The target, a plasmid-related protein or possibly one domain of it: MIEDKFMEIEDFDESSSERIVIAKLDVEKVFHYTGIQFFNEDVYLTPGLVKHIKRRHDGIWEIYKTEISNSILNPDYIGVNPKHDNSIEIYKRLDNVILIAITSKEDAGVIISSIYELDNAEHKITKRLNSGRIQEFD

The starting minibinder: SDEETLARFLRLMREARQRVRAMEGLTREQKRNIVINASYDLSYELTKGGNPYLEEAFESYRVNMDYGAALSAD

The site combined a helical stretch carrying the target's Lys51, His52, Arg55 and Arg56, strands bearing Thr103 and Ser113, and loops around Arg19 and His84. The binder initially laid helix 2 along the helical stretch and helix 3 toward His84 and Thr103. All structures and binding outcomes here were computed, and none was tested experimentally.

Substitutions are in the binder, and each step is compared with the template, the best design up to then.

## Step 1: Y44D and V63I

Tyr44 on helix 2 lay against the target's Arg55, and Val63 on helix 3 against its His84 and Thr103. With Y44D and V63I, computed binding went up, and both entered the template.

In a shifted pose, Asp44 formed a salt bridge with the target's Arg55 and a hydrogen bond with His52. Ile63 packed on His84 and Ser113, its backbone bonding to Lys105. An acid plausibly suits that basic helix, though the credit cannot be divided.

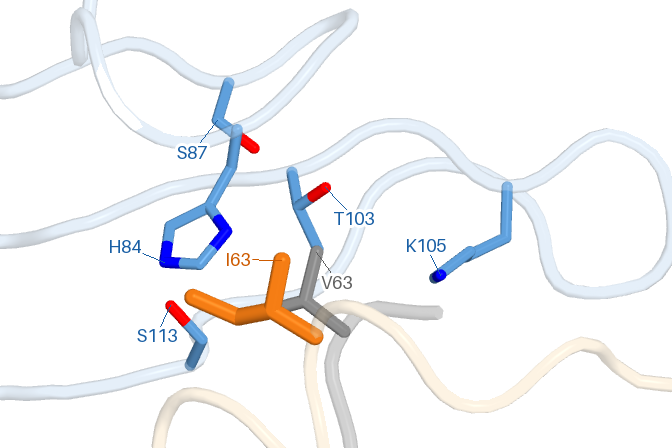
V63I near the target's His84, Thr103 and Ser113, with the old side chain gray, the new one orange and target residues blue. In every panel, a dashed line is a polar contact in that particular model; the description keeps to bonds found in a majority of the models.

## Step 2: D66M

Asp66 on helix 3 had no steady partner in this template. D66M raised computed binding and was kept. The methionine reached the target's Ile111, probably supplying nonpolar packing that a short, charged side chain could not.

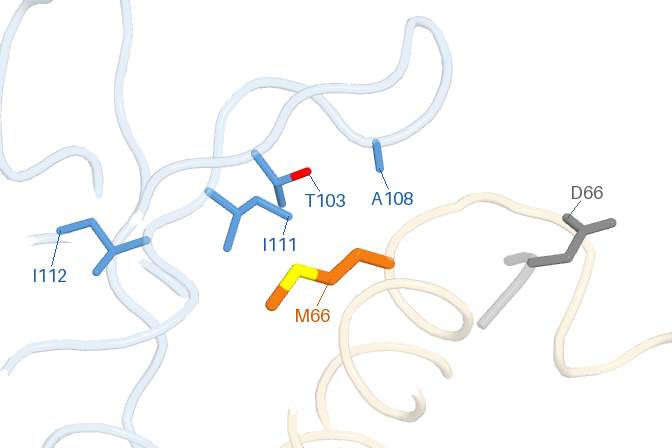
D66M near the target's Thr103 and Ile111, with the old binder laid onto the new pose.

## Step 3: S60D

Ser60 on helix 3 only grazed the target's His84. Computed binding went down with S60D. The aspartate packed against His84 and hydrogen-bonded to it, but the binder's Asn37 lost its hold on the target's Ser17 and Pro47, which may have outweighed the gain.

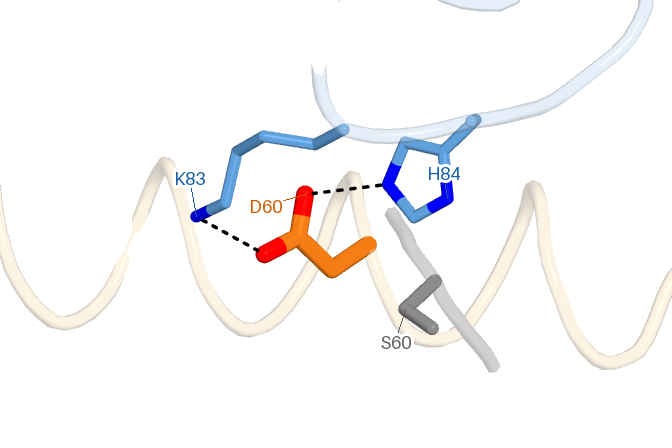
S60D beside the target's Lys83 and His84.

## Step 4: I36T and E59Y

Ile36 on helix 2 brushed the target's Thr46, while Glu59 on helix 3 packed and hydrogen-bonded at Ser113. I36T with E59Y lowered computed binding.

Thr36 had no steady contact. Tyr59 still bonded to the target's Ser113 and added packing on His84, but the binder's Ile63 came off Ser113. Either substitution could be responsible.

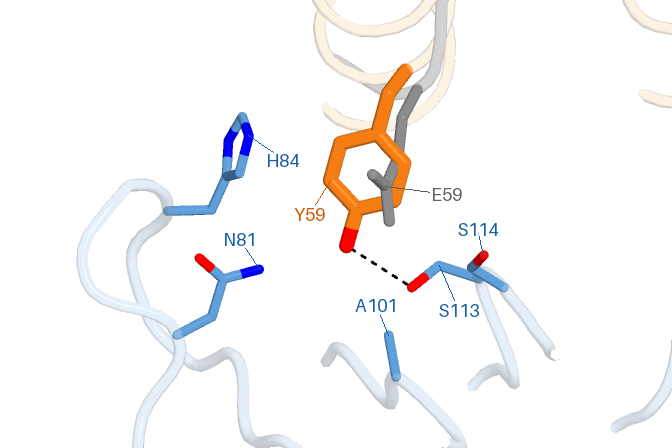
E59Y near the target's His84, Ser113 and Ser114.

## Step 5: L46W and S60L

Leu46 on helix 2 made no lasting target contact, and Ser60 skimmed the target's His84. After L46W and S60L, computed binding fell sharply.

Leu60 packed on His84 and Trp46 found no partner, while the binder's Arg32 and Asn37 each lost a contact. Added bulk at either position may have disturbed the helices' seating.

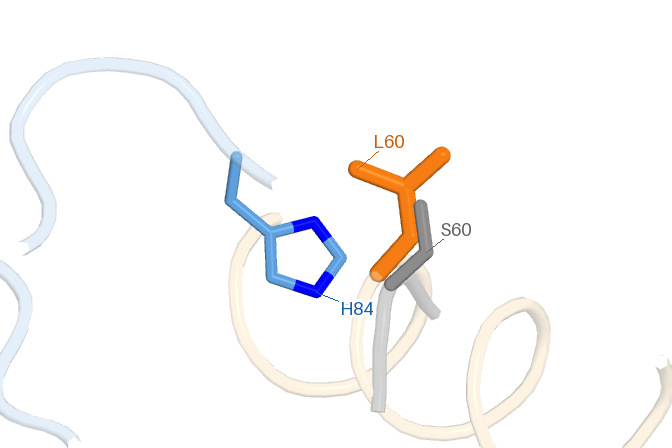
S60L beside the target's His84.

## Step 6: L12W and E55K

Leu12 on helix 1 lay off the interface, whereas Glu55 on helix 3 formed a salt bridge with the target's Arg56. L12W plus E55K sent computed binding far down, leaving no reliable pose. A lysine facing Arg56 should be repelled, although the tryptophan could also have upset the fold.

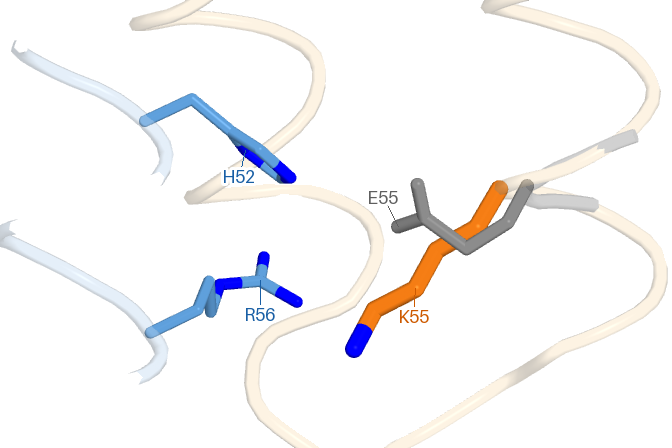
E55K near the target's His52 and Arg56, with the variant laid onto the earlier pose.

## Step 7: Y67Q

Tyr67 on helix 3 rested on the target's Lys105. Computed binding went up substantially with Y67Q, which joined the template.

Gln67 kept that packing and hydrogen-bonded to the target's Thr103 and the backbones of Asp85 and Ser104. The binder's Tyr40, Glu59 and Met66 gained contacts with the strands too. A slim amide, both donor and acceptor, seems to satisfy this polar spot and let its neighbors settle.

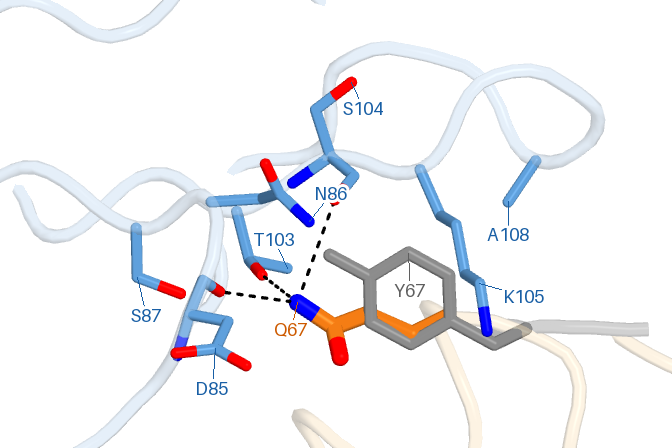
Y67Q among the target's Asp85, Thr103, Ser104 and Lys105.

## Step 8: I34L and S60D

Ile34 on helix 2 glanced off the target's Ser17, and Ser60 now hydrogen-bonded to His84. I34L with S60D left computed binding about level, so the template stayed.

Leu34 packed on the target's Ser17, and Asp60 engaged His84 and formed a salt bridge with Lys83, all without net benefit.

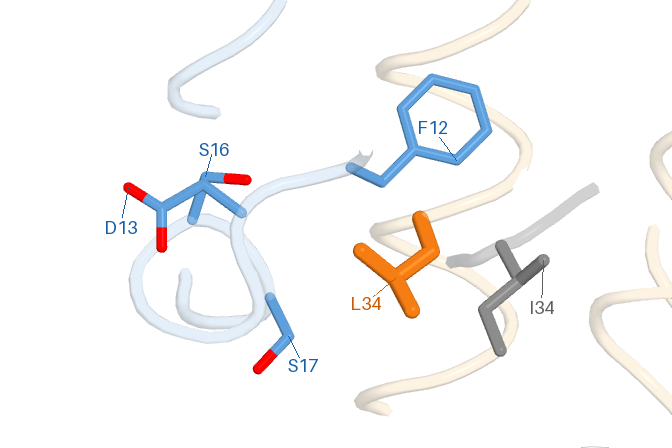
I34L near the target's Ser16 and Ser17.

## Step 9: S60D

S60D alone replaced the serine bonded to the target's His84. Computed binding went down.

Asp60 again engaged the target's Lys83 and His84, so the contacts do not explain the loss; stripping water from a carboxylate may cost more than they return. By comparison, I34L may have offset this penalty in step 8.

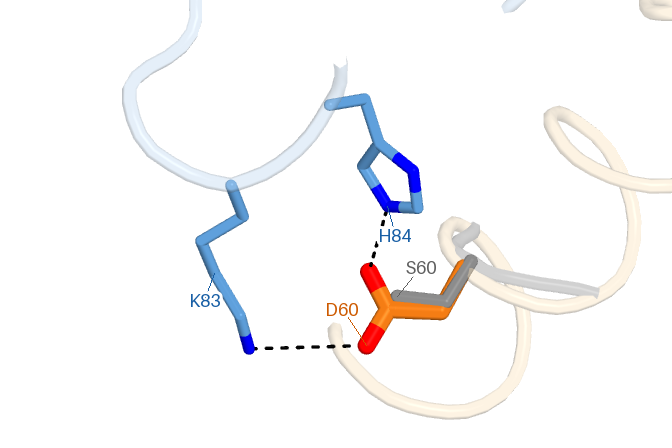
S60D with the target's Lys83 and His84.

## Step 10: T27S

Thr27, in a binder loop, had no steady target contact. Computed binding hardly moved with T27S, and the template was retained. Serine also stayed clear, so the methyl group apparently mattered little.

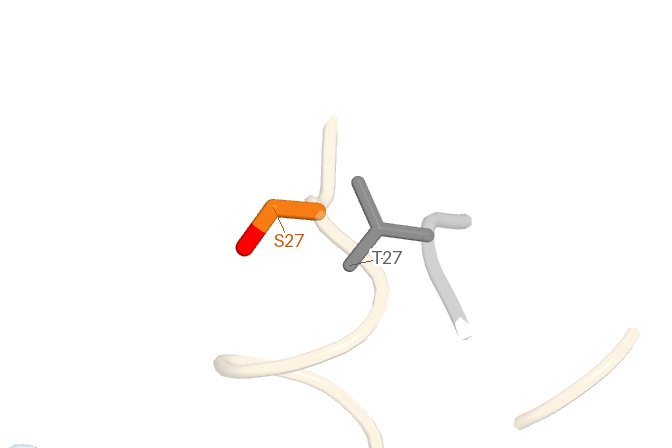
T27S, with no target residue close enough to draw.

## Step 11: I36E

Ile36 made only fleeting contact with the target's Thr46. I36E brought a steep fall in computed binding.

Glu36 packed on Thr46 and hydrogen-bonded to it, but the pose shifted. The binder's Arg28 and Arg32 paired with the target's Asp107, while its Asn37, Tyr40 and Asp44 lost contacts. Accommodating the glutamate seems to have pulled helix 2 out of place.

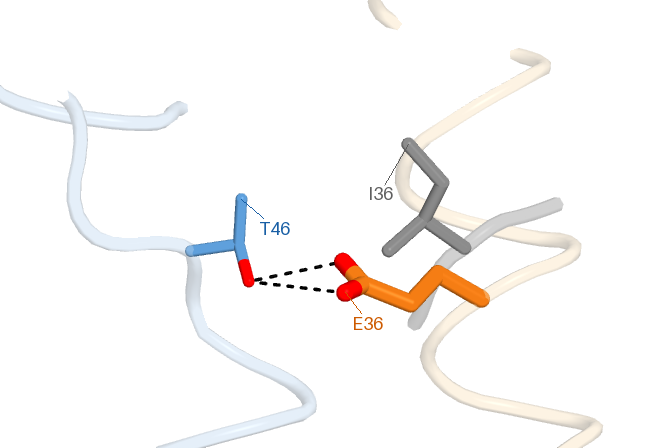
I36E beside the target's Thr46.

## Step 12: D2N

Asp2, at the start of helix 1, sat away from the target. D2N made no real difference to computed binding and was not kept. Asn2 was likewise unengaged, suggesting this charge is dispensable.

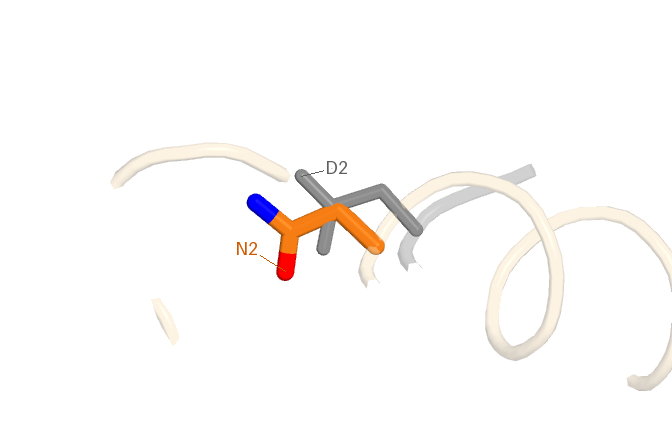
D2N, with no target residue near enough to show.

## Step 13: V20A

Val20 on helix 1 had no regular partner on the target. With V20A, computed binding held steady, as did the template. Alanine made no contact either, and the fold presumably tolerated it.

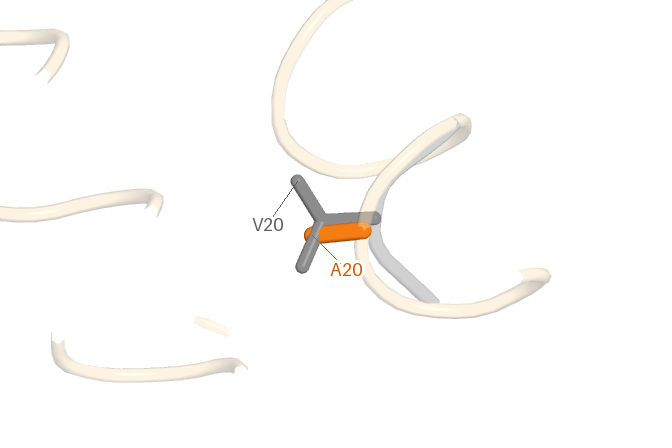
V20A, with no target residue in drawing range.

## Step 14: D44Q

Asp44 by now hydrogen-bonded to the target's His52 and formed salt bridges with Arg55 and Arg56. On making D44Q, computed binding dropped heavily, and no dependable pose emerged. Glutamine is longer and neutral, so this cluster probably needs a compact negative charge.

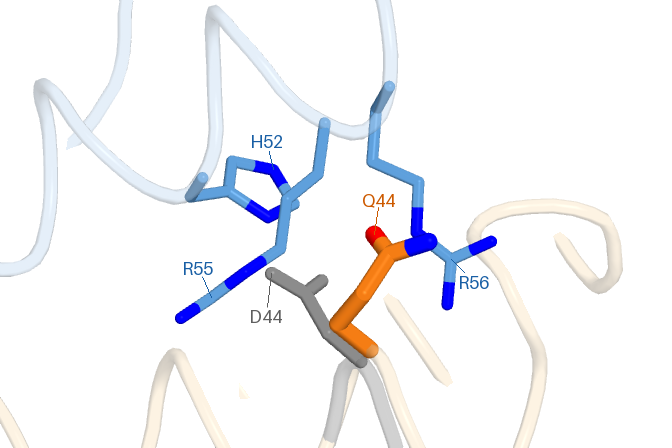
D44Q near the target's His52, Arg55 and Arg56, with the variant laid onto the earlier pose.

## Step 15: R32P and E59D

Arg32 on helix 2 packed on the target's Ala108, close to the like-charged Arg19, and Glu59 hydrogen-bonded to Ser113 and Ser114. Computed binding declined with R32P and E59D.

Pro32 merely brushed the target's Lys105, and Asp59 its Ser114. Aspartate is probably too short to bond with the serines, and proline may also have strained the helix.

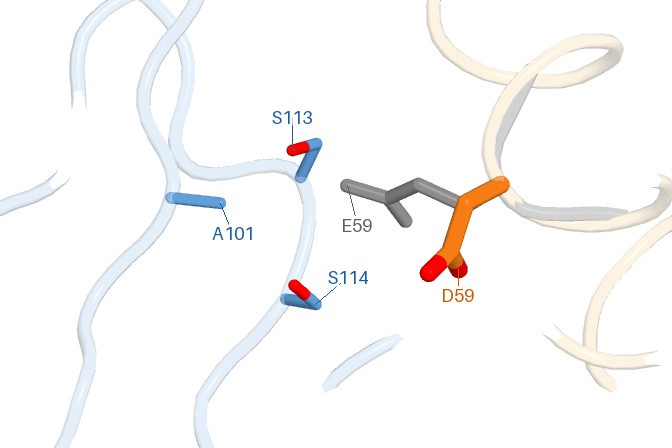
E59D near the target's Ser113 and Ser114.

## Step 16: I36F

I36F replaced the isoleucine that lightly touched the target's Thr46. Computed binding went down a long way.

Phe36 packed on the target's Thr46 and Ile111, but the binder's Met66 lost Thr103 and Ser113, and Glu59 lost Ser114. The ring may have crowded helix 3. With the threonine and glutamate variants, this suggests a space suited to a medium-sized aliphatic residue.

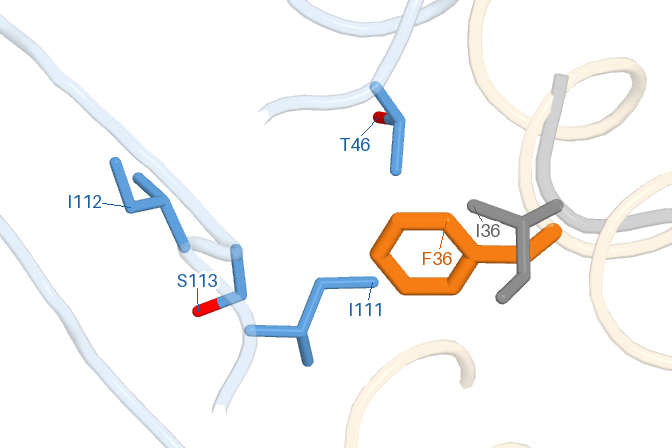
I36F near the target's Thr46 and Ile111.

## Step 17: E59L and Q67F

Glu59 bonded to the target's Ser113 and Ser114, and Gln67 to Asp85, Thr103 and Ser104. Combining E59L with Q67F cut computed binding severely.

Leu59 packed on the target's His84 and Ser113, and Phe67 against Thr103, Ser104, Lys105 and Ala108. Neither side chain can replace the lost hydrogen bonds, a likely cause, and the binder's Glu56 also lost its salt bridge with Lys83.

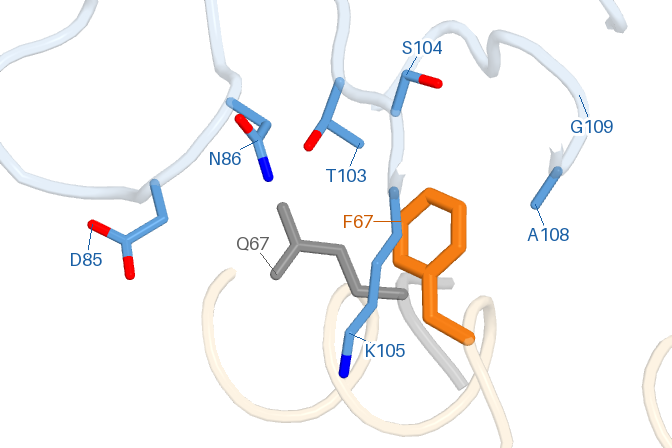
Q67F among the target's Asp85, Thr103, Ser104 and Lys105.

## Step 18: E56R and M66P

Glu56 on helix 3 was paired with the target's Lys83, while Met66 lay across Thr103, Ile111 and Ser113. E56R and M66P together drove computed binding sharply down.

Arg56 of the binder scarcely reached the target's Lys83 and His84, and Pro66 only grazed Asp107. Charge reversal, lost packing and a proline within the helix could each have contributed.

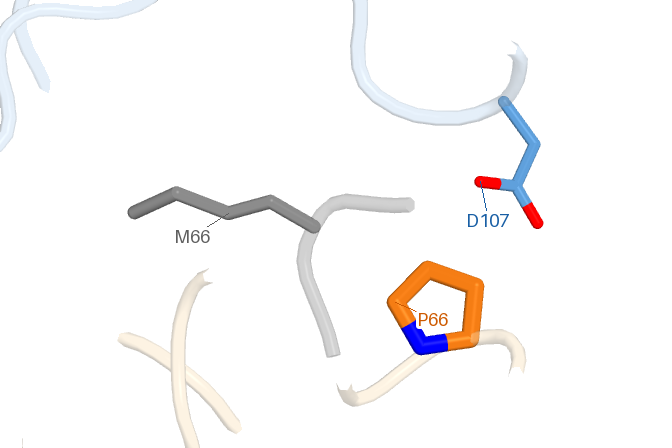
M66P near the target's Asp107, with the old binder laid onto the new pose.

## Step 19: D41Y

Asp41 on helix 2 formed salt bridges with the target's Lys51 and Arg55. Computed binding plunged with D41Y, and the complex could not be placed confidently. A bulky, neutral ring presumably cannot stand in for the acid between these bases.

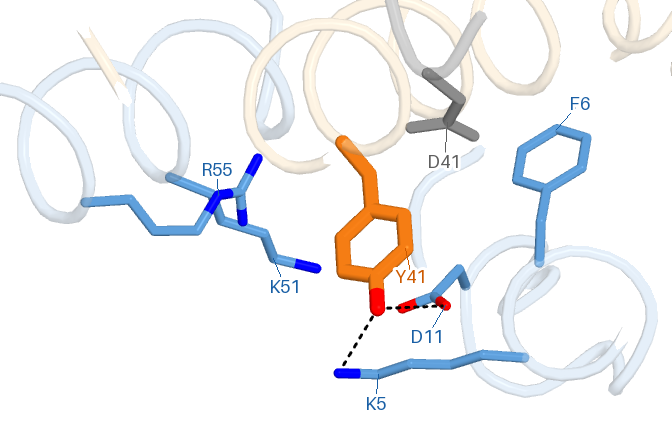
D41Y near the target's Lys51 and Arg55, with the variant's side chain shown against the original.

## What the target wants

The best design came from step 7. It carried Y44D, V63I, D66M and Y67Q, with a confidently modelled interface and computed binding far above the start.

Its sequence: SDEETLARFLRLMREARQRVRAMEGLTREQKRNIVINASYDLSDELTKGGNPYLEEAFESYRINMMQGAALSAD

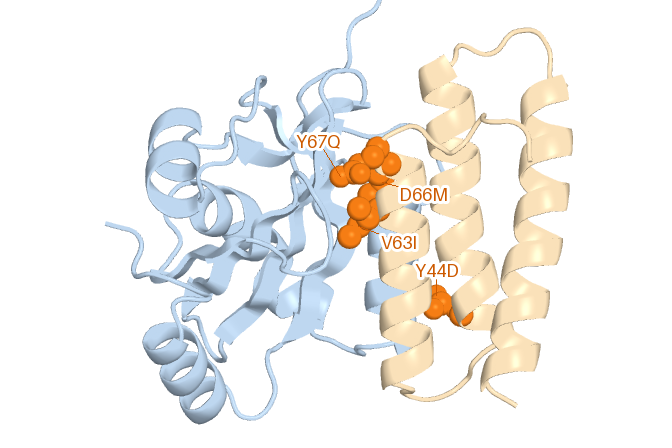
The final complex, with the target pale blue, the binder pale orange and side chains that differ from the start as orange spheres.

The predictions favor aspartates at binder positions 41 and 44, facing the target's Lys51, His52, Arg55 and Arg56, with Tyr40 packed alongside. On helix 3 they favor methionine at 66 over the target's Ile111 and glutamine at 67, bonding to Thr103 and nearby backbone. Glu56 opposite the target's Lys83, Glu59 reaching its serines and Ile63 against His84 also look useful, though they were changed only in pairs.

They favor leaving the binder's Ile36 and Ser60 alone, since extra contacts there never improved computed binding. They argue against neutralizing the acids at 41 and 44, against aromatics at 36 or 67 and, less cleanly, against charge reversals opposite basic residues and prolines in the contacting helices.